Designing a nanobody against a Tat pathway signal sequence protein

The target was a Tat pathway signal sequence protein from leotiomyceta.

Target sequence: MNDEESLSCGVLNFADFMTPPGNVRYPMVYNLTYTREPTDETNAAWDAMFPTGVGFVKHPEISPELSGIAVFHELHCVNMLRVGYYAALNGNIAEMQHIHDHNKRPDPHHLRHCFDYLRQSLICNADTNLEPVDFELGGVTGWKFERTCRNFDKVKEWAEEWHSWDPAIEQPGRR

Starting nanobody, numbered sequentially rather than by an antibody scheme: EVQLVESGGGVVQPGGSLRLSCVASRIIFFMPAMAWYRQTPGNQRDWLATIILMSTRKYADSVKGRFTVSRDNAKNTVYLQMNSLRPEDTALYYCRDEILKYWGQGTLVTVSS

A model of the two together, with the target as the first chain:
């Protein structure tokens, strides 16, 4: 059957692929803490974005087997690129490459994984929020504007509820 | 299947130091929560320390101030630095992935003169 719903979809859908996902307004405000080199302080700020269980979950119906929620893998990858960037600036790239299992070079290849993983993740999500051009600056900064987004706080809250972490290790000292 | 491999165990005098390492037998992209345990014959494995993500560290009271857990995410390796070692620290030391629940095979630490 092709009813009013099907016809409405055909008429309205030229613009529907441009509707941003979700319905939460999110202010894009630059924060230097997340851009600085790894220290106890900056690493703690990055860690705080993750739920209990680090985004790994089991749910009887949605994910009966262990799964990672992709946004936390993406955040981890951005953080690893930050670590790699500062290691390169400080001349520490050779030390990052010294982890060998003889015929393999383990660590730089993990960082290379993050480039392609993030590229594909961004394409998959296809964020259609529009960022006005700043003609005095001659470009787009992306800051000082709001996006329409998924509710990240609710995603994190759900991941905390369904985390796969052994309860005994959530607070290791409390066994 | 991924296996965790501990290394760095050995014989050391009381008051000495050792650094244990834990690495996966093949490349693992993400090890978000790693822990160290130890076991003496006839006893349960005792939890010692956990490192979560980049910097969150927790310790059992028995090793606080003497042992330090750390990681090098670039090398996909977790470390246990053991200082001021005592004869009662003699044990088989294991690392564990607390999310995937994999155990290593263990590395022996013997503290004696």
């Amino acid at each position: 059957m092709n009813d009013e719903e099907s016809l409405s979809c055909g008429v309205l859908n030229f613009a529907d692929f441009m509707t941003p996902p979700g319905n939460v307004r999110y202010p894009m405000v630059y924060n230097l803490t997340y851009t600085r080199e790894p220290t106890d302080e900056t690493n703690a700020a990055w860690d705080a974005m993750f739920p209990t269980g680090v985004g790994f979950v089991k749910h009887p119906e949605i994910s009966p087997e262990l799964s990672g929620i992709a946004v936390f893998h993406e955040l981890h990858c951005v953080n690893m690129l930050r670590v790699g960037y500062y290691a390169a600036l400080n001349g520490n790239i050779a030390e990052m490459q010294h982890i060998h299992d003889h015929n393999k070079r383990p660590d730089p290849h993990h960082l290379r994984h993050c480039f392609d993983y993030l590229r594909q993740s961004l394409i998959c999500n296809a964020d259609t929020n529009l960022e006005p051009v700043d003609f005095e600056l001659g470009g787009v900064t992306g800051w000082k504007f709001e996006r329409t987004c998924r509710n990240f706080d609710k995603v994190k809250e759900w991941a905390e509820e369904w985390h796969s972490w052994d309860p005994a290790i959530e607070q290791p000292g409390r066994r | 299947e991924v296996q965790l491999v501990e290394s760095g165990g050995g014989v050391v005098q009381p008051g000495g130091s050792l650094r244990l390492s834990c690495v996966a037998s093949r490349i693992i992209f993400f090890m978000p929560a790693m822990a160290w345990y130890r076991q003496t014959p006839g006893n349960q494995r005792d939890w010692l320390a956990t490192i979560i993500l980049m910097s969150t560290r927790k310790y059992a009271d028995s090793v606080k101030g003497r042992f330090t857990v750390s990681r090098d995410n670039a090398k996909n390796t977790v470390y246990l630095q053991m200082n001021s070692l005592r004869p009662e620290d003699t044990a088989l030391y294991y690392c564990r992935d607390e999310i995937l629940k994999y155990w290593g095979q263990g590395t022996l630490v013997t503290v004696s003169s």

The structures and binding effects described here, however believable, were computed and not measured.

The first round changed I28->P in the nanobody's CDR1 and L53->F in CDR2, and computed binding went down. I28 had made a backbone hydrogen bond to target H110, whereas proline, which restricts the backbone and has no amide hydrogen, found no lasting contact. The phenylalanine kept leucine's contacts with target F50 and V54 but exchanged D47 for H76, and CDR1 came away from target F56. Either change could have been responsible, and neither was kept.

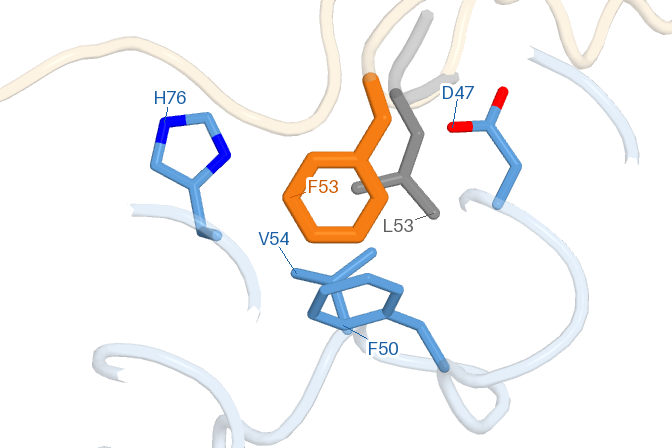
L53->F, with the old side chain in gray, the new one in orange and target D47, F50, V54 and H76 in blue. Each close-up shows one of several predicted models, with close polar atoms joined by dashes; the discussion ignores those that don't recur across predictions.

Next came I52->W and K58->E, both in CDR2, which left predicted binding about the same. The larger tryptophan stayed against target W165 and also reached V54, while the glutamate traded packing on target P172 for a salt bridge to R174. The nanobody shifted, gaining framework contacts as its F29 lost target H76 and C114. Gains and losses may have cancelled, and the starting design stood.

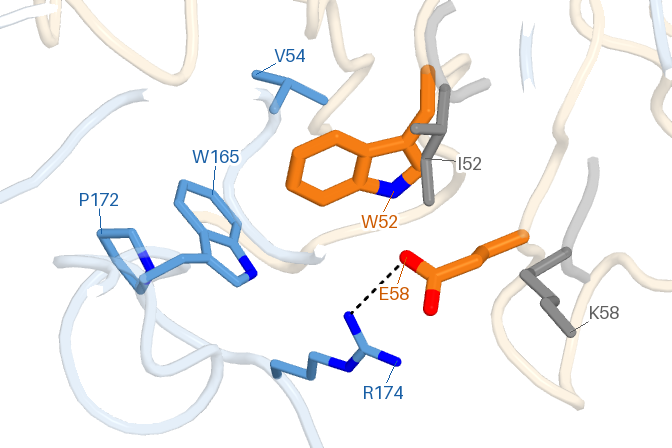
I52->W and K58->E with target V54, W165, P172 and R174.

Round three paired L53->F with T56->H in CDR2, and the modelled interface deteriorated badly. L53 had rested against target D47, F50 and V54, while T56 had only grazed D47. The variant could not be placed reliably, so there were no new contacts to explain the loss, and it was discarded.

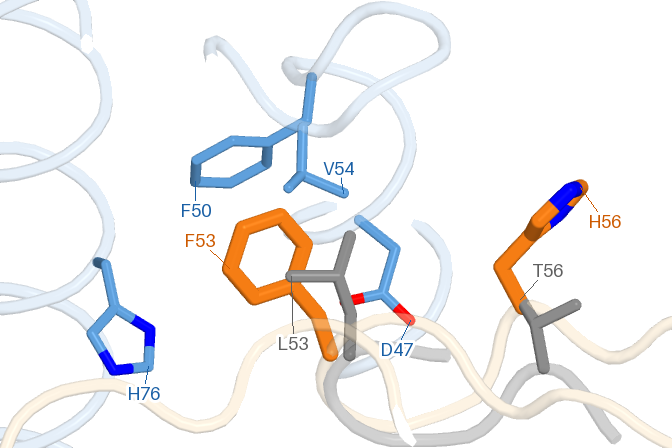
L53->F and T56->H beside target D47, F50, V54 and H76.

Combining I27->L in CDR1, L53->G in CDR2 and I99->G in CDR3 was predicted to impair binding severely. I27 had hardly met the target, but L53 had covered target F50 and V54, and I99 had lain against F56 and W165. Glycine removes such hydrophobic surface and loosens a loop, a plausible cause, although no dependable binding geometry emerged to check it against. The changes were dropped.

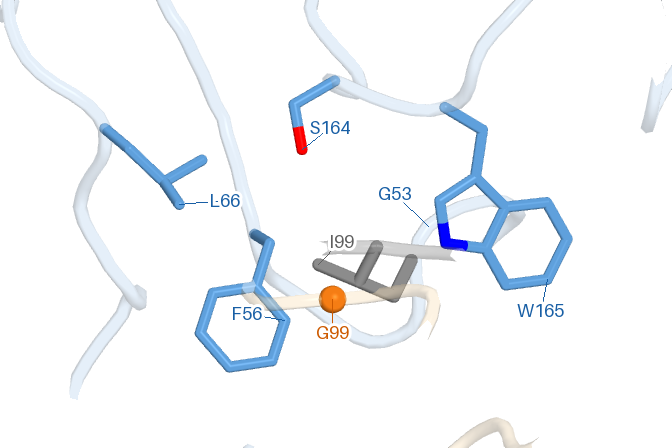
I99->G among target G53, F56, L66, S164 and W165.

With F30->E and A33->L in CDR1, the modelled interface improved. The glutamate gave up phenylalanine's packing on target V54 and F56 but hydrogen-bonded to H76. The leucine retained alanine's contact with target W165 and extended to G53. The nanobody also settled differently, so that its framework Y37 met target A168 and I169 and hydrogen-bonded to the A168 backbone. This round alone could not separate the two changes, and both were carried forward.

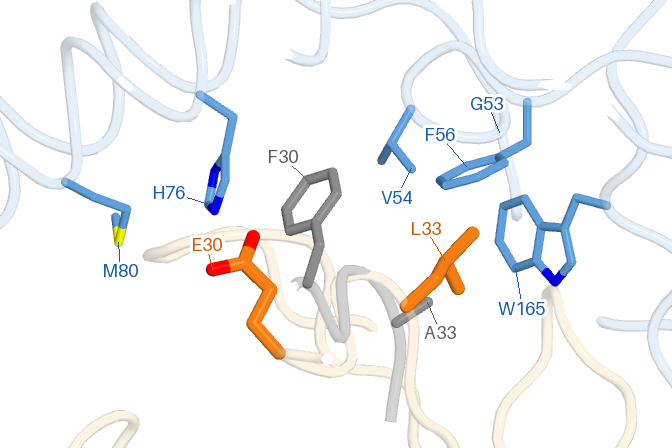
F30->E and A33->L with target G53, V54, F56, H76 and W165.

On that background, round six made the single CDR2 change K58->F, and the modelled interaction got stronger. The lysine had hydrogen-bonded to the backbone of target G173, whereas the ring lay against W165, Q171, G173 and R174. This target loop seemed to offer more to a broad, flat side chain than to a flexible charged one. F58 joined the best design so far.

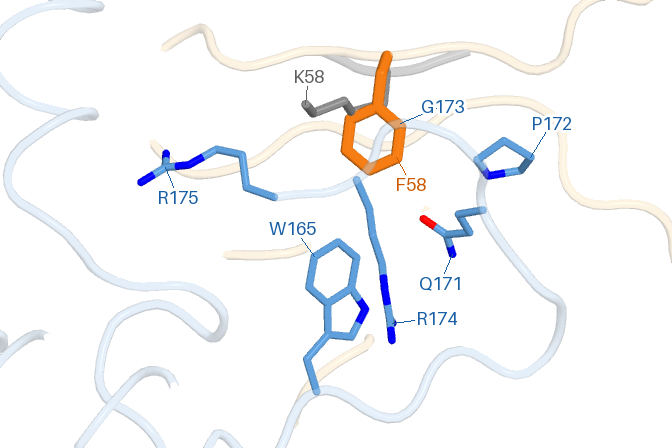
K58->F against target W165, Q171, P172, G173 and R174.

Changing S55->A in CDR2 made no real difference to computed binding. The hydrogen bond to target D47 came from the nanobody's backbone and so survived, and the alanine packed against target N43. The serine hydroxyl appeared dispensable, but the change was not adopted in this round.

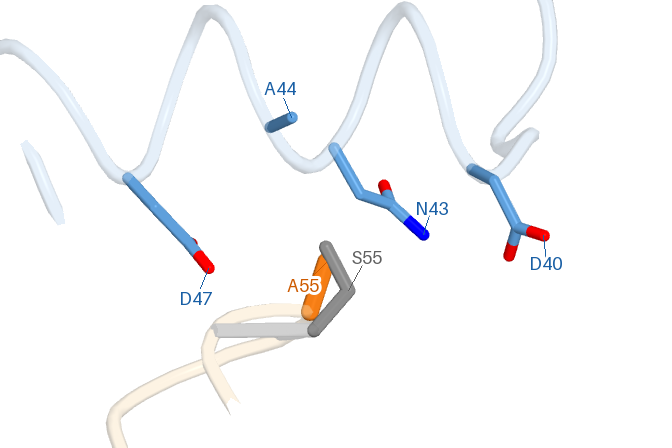
S55->A near target D40, N43, A44 and D47.

Round eight tried L100->V in CDR3, and predicted binding held level. Both side chains merely brushed target L66, so shortening this one probably had little to disturb. A few contacts rearranged elsewhere, with nanobody L33 moving from target G53 to V54. The leucine at 100 stayed.

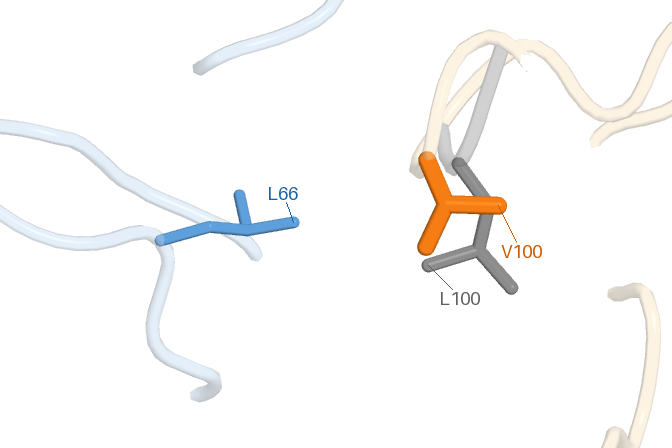
L100->V next to target L66.

When M54->Y and T56->Y were introduced in CDR2, the modelled interaction got weaker. Y54 kept target N43 and V83 but lost methionine's contact with M80. T56 by now held target D47 through both backbone and side-chain hydrogen bonds, which Y56 replaced with packing on D47 and R174 and a bond to the A48 backbone. A small hydroxyl residue suits a carboxylate well, and losing that arrangement may have outweighed the added packing. Neither tyrosine was tested alone, and both were set aside.

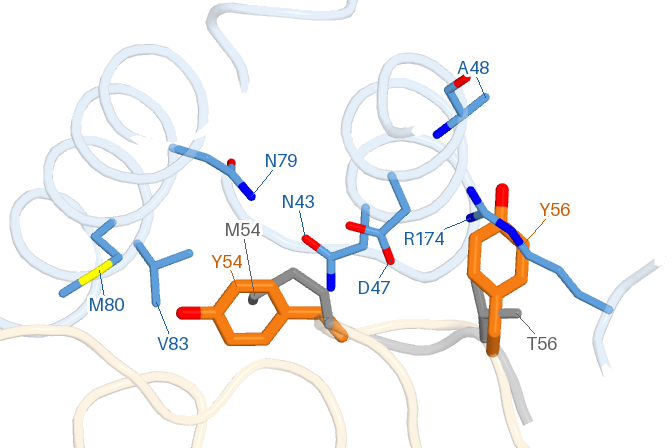
M54->Y and T56->Y with target N43, D47, A48, M80, V83 and R174.

Round ten brought E30->W and P32->L in CDR1 together with S55->A in CDR2, and computed binding went up. The tryptophan lost glutamate's hydrogen bond but spread across target H73, H76, H110 and H113, a histidine cluster well suited to a large aromatic ring. The leucine kept proline's contact with target V54 and added H76, and A55 again met N43. Since S55->A had been neutral alone, the gain probably came from one or both CDR1 changes. All three entered the best design so far.

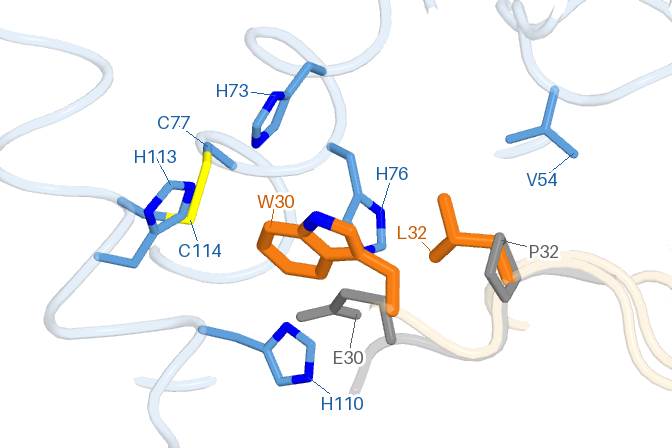
E30->W and P32->L among target V54, H73, H76, H110 and H113.

The next set, L33->M in CDR1, T50->A in CDR2 and R96->F in CDR3, was predicted to impair binding. The methionine preserved the contacts with target G53 and W165 and added V54. T50, however, had hydrogen-bonded to target Q171, and R96 to the backbone of D166, and their nonpolar replacements made no persistent contact. Nanobody Y37 also lost its bond to target A168. The missing polar links were a likely cause, though methionine could have contributed, and nothing was retained.

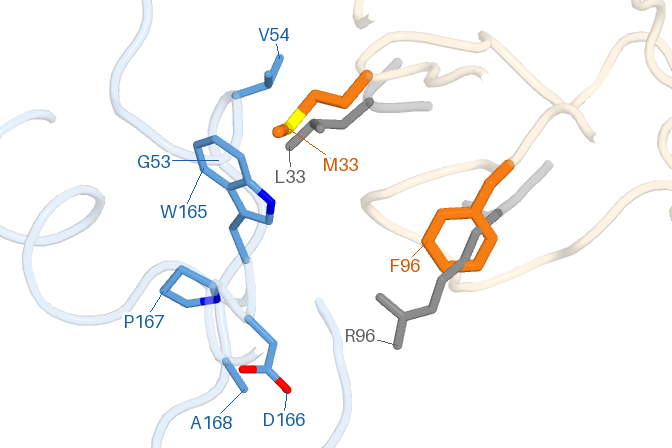
L33->M and R96->F with target G53, V54, W165, D166 and A168.

Round twelve restored three starting residues through W30->F, L33->A and F58->K, and the modelled interface deteriorated. The smaller ring at 30 no longer reached target H73, the alanine lost G53, and the lysine touched only P172 in place of phenylalanine's broad footprint. The nanobody moved, taking its Y37 off target A168 and I169. The cost could not be divided among the reversions, which were all rejected.

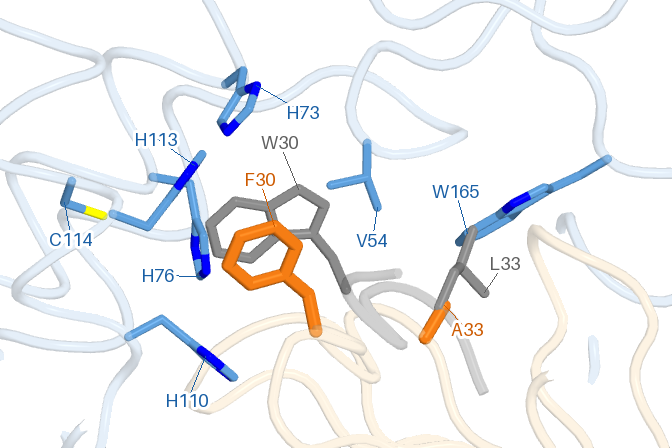
W30->F and L33->A beside target H73, H76, H110, H113 and W165.

After L33->F in CDR1 and A55->Y in CDR2, computed binding went down sharply. The tyrosine added contacts with helical target residues D40 and A44, but the phenylalanine left G53 and W165 for V54. The nanobody shifted and its Y37 lost hydrogen bonds to target A168 and Q171. Either bulky ring might have levered it out of position, and the pair went no further.

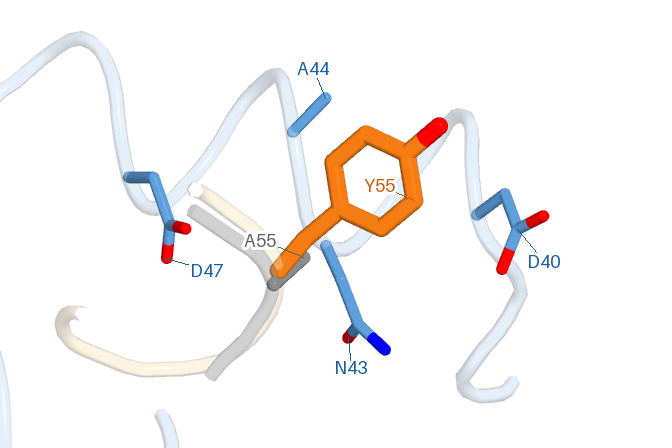
A55->Y alongside target D40, N43, A44 and D47.

The changes I27->P in CDR1 and E98->D in CDR3 left the modelled interaction essentially unchanged. Proline lost isoleucine's contact with target H109. The shorter acid let go of target W165 but kept P167 and the hydrogen bond to Q171, and its backbone bonded to that of D166. This looked like an even exchange, and the best design so far remained as it was.

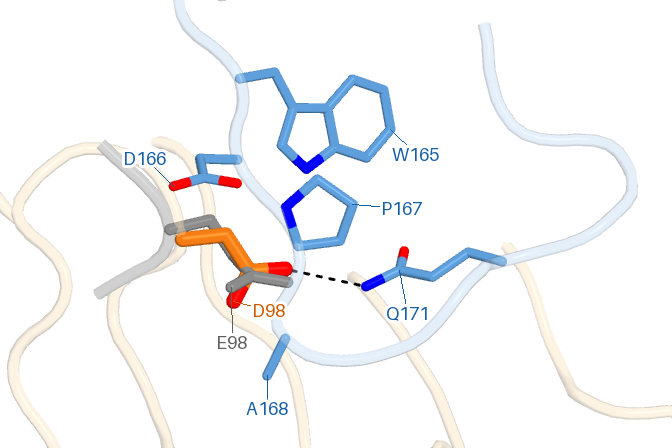
E98->D with target W165, D166, P167, A168 and Q171.

Round fifteen made L33->A alone, and the modelled interaction got much weaker. Alanine still touched target W165 but could not reach G53, and the nanobody moved, pulling its Y37 away from target A168 and I169. The leucine therefore seemed to set the angle at which the framework met the target. Its shape may have mattered as well as its size, since the methionine and phenylalanine variants had also lost the bond to A168, albeit alongside other changes. The contacts did not explain why this reversion cost more alone than in round twelve. L33 was kept.

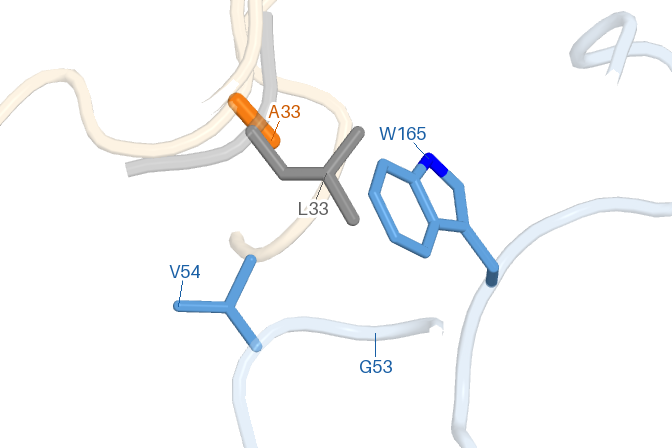
L33->A near target G53, V54 and W165.

Together, L32->F in CDR1 with I52->R and L53->I in CDR2 were predicted to impair binding greatly. F32 added target F56. The arginine abandoned isoleucine's packing on target W165 for a salt bridge to D47 and hydrogen bonds to the backbone of F50, P51 and T52. I53 touched target H76 instead of D47, F50 and V54, and nanobody M54 lost its backbone bond to D47. The new polar links apparently could not repay the disruption of CDR2, though no single change could be blamed, and none was taken up.

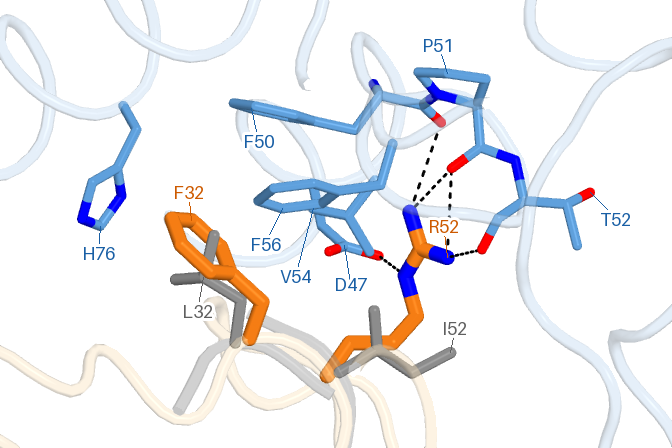
I52->R and L32->F with target D47, F50, P51, T52, V54, F56 and H76.

With I27->A in CDR1, computed binding stayed roughly where it was. Isoleucine's packing against target H109 dwindled to a glancing touch, which suggested, as the proline variant had, that this contact contributed little. Nanobody F58 also lost target W165 and Q171 without evident net cost. I27 remained.

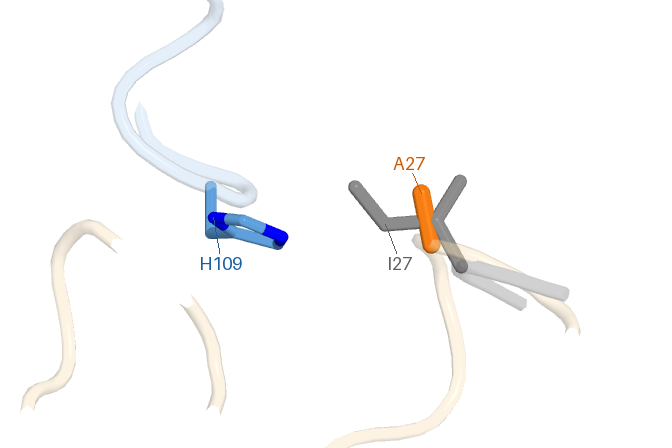
I27->A beside target H109.

Round eighteen combined F29->L in CDR1 with F58->Y in CDR2, and the modelled interface neither improved nor deteriorated appreciably. F29 by now only skimmed target H110, so leucine's lack of contact gave up little. The tyrosine held target G173 and R174 but not W165 or Q171, suggesting that either ring could serve there. Neither change was carried forward.

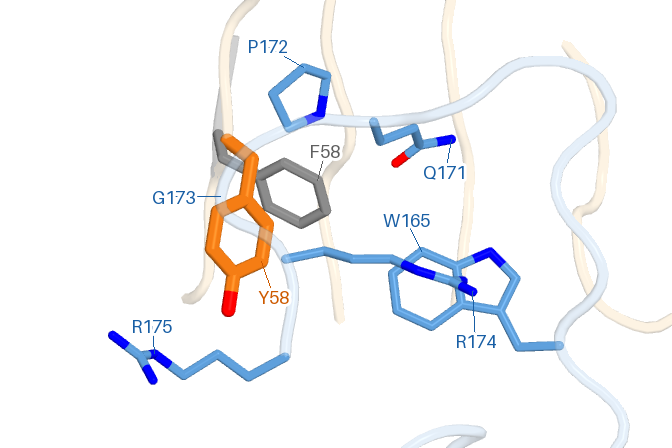
F58->Y against target W165, Q171, P172, G173 and R174.

The best design overall was that of round ten, which carried F30->W, P32->L, A33->L, S55->A and K58->F relative to the start. It was predicted to bind far better than the starting nanobody, and its interface was modelled with confidence.

Final sequence: EVQLVESGGGVVQPGGSLRLSCVASRIIFWMLLMAWYRQTPGNQRDWLATIILMATRFYADSVKGRFTVSRDNAKNTVYLQMNSLRPEDTALYYCRDEILKYWGQGTLVTVSS

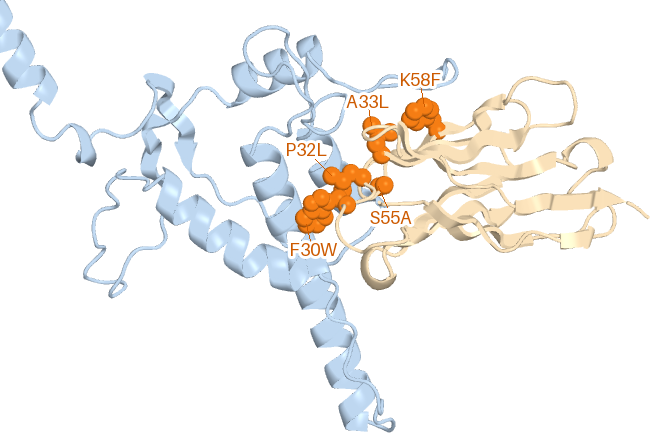
The whole final complex, with the target in pale blue, the nanobody in pale orange and the side chains that differ from the start as orange spheres.

Against this target, the predictions most clearly favored leucine at nanobody position 33, against target G53 and W165, and an aromatic ring at 58, along the target's Q171 to R174 loop. Single changes supported both. Evidence from combined changes favored tryptophan at 30 in the target's histidine cluster and aliphatic side chains at 32, 52, 53 and 99, covering target F50, V54, F56 and W165. Around that core, the better models kept hydrogen bonds from nanobody T56 and the CDR2 backbone to target D47, and from nanobody Y37, T50, R96 and an acid at 98 to the target's D166 to Q171 stretch.

Nanobody positions 27, 29 and 100 tolerated the substitutions tried, and 55 accepted serine or alanine. The predictions argued against alanine at 33 and, less certainly because changes came together, against replacing L53, putting glycine at 99, removing the polar groups at 50 and 96, or crowding 54 to 56 with rings. Above all, they favored side chains that filled the surface while leaving the framework seated against target A168 and I169.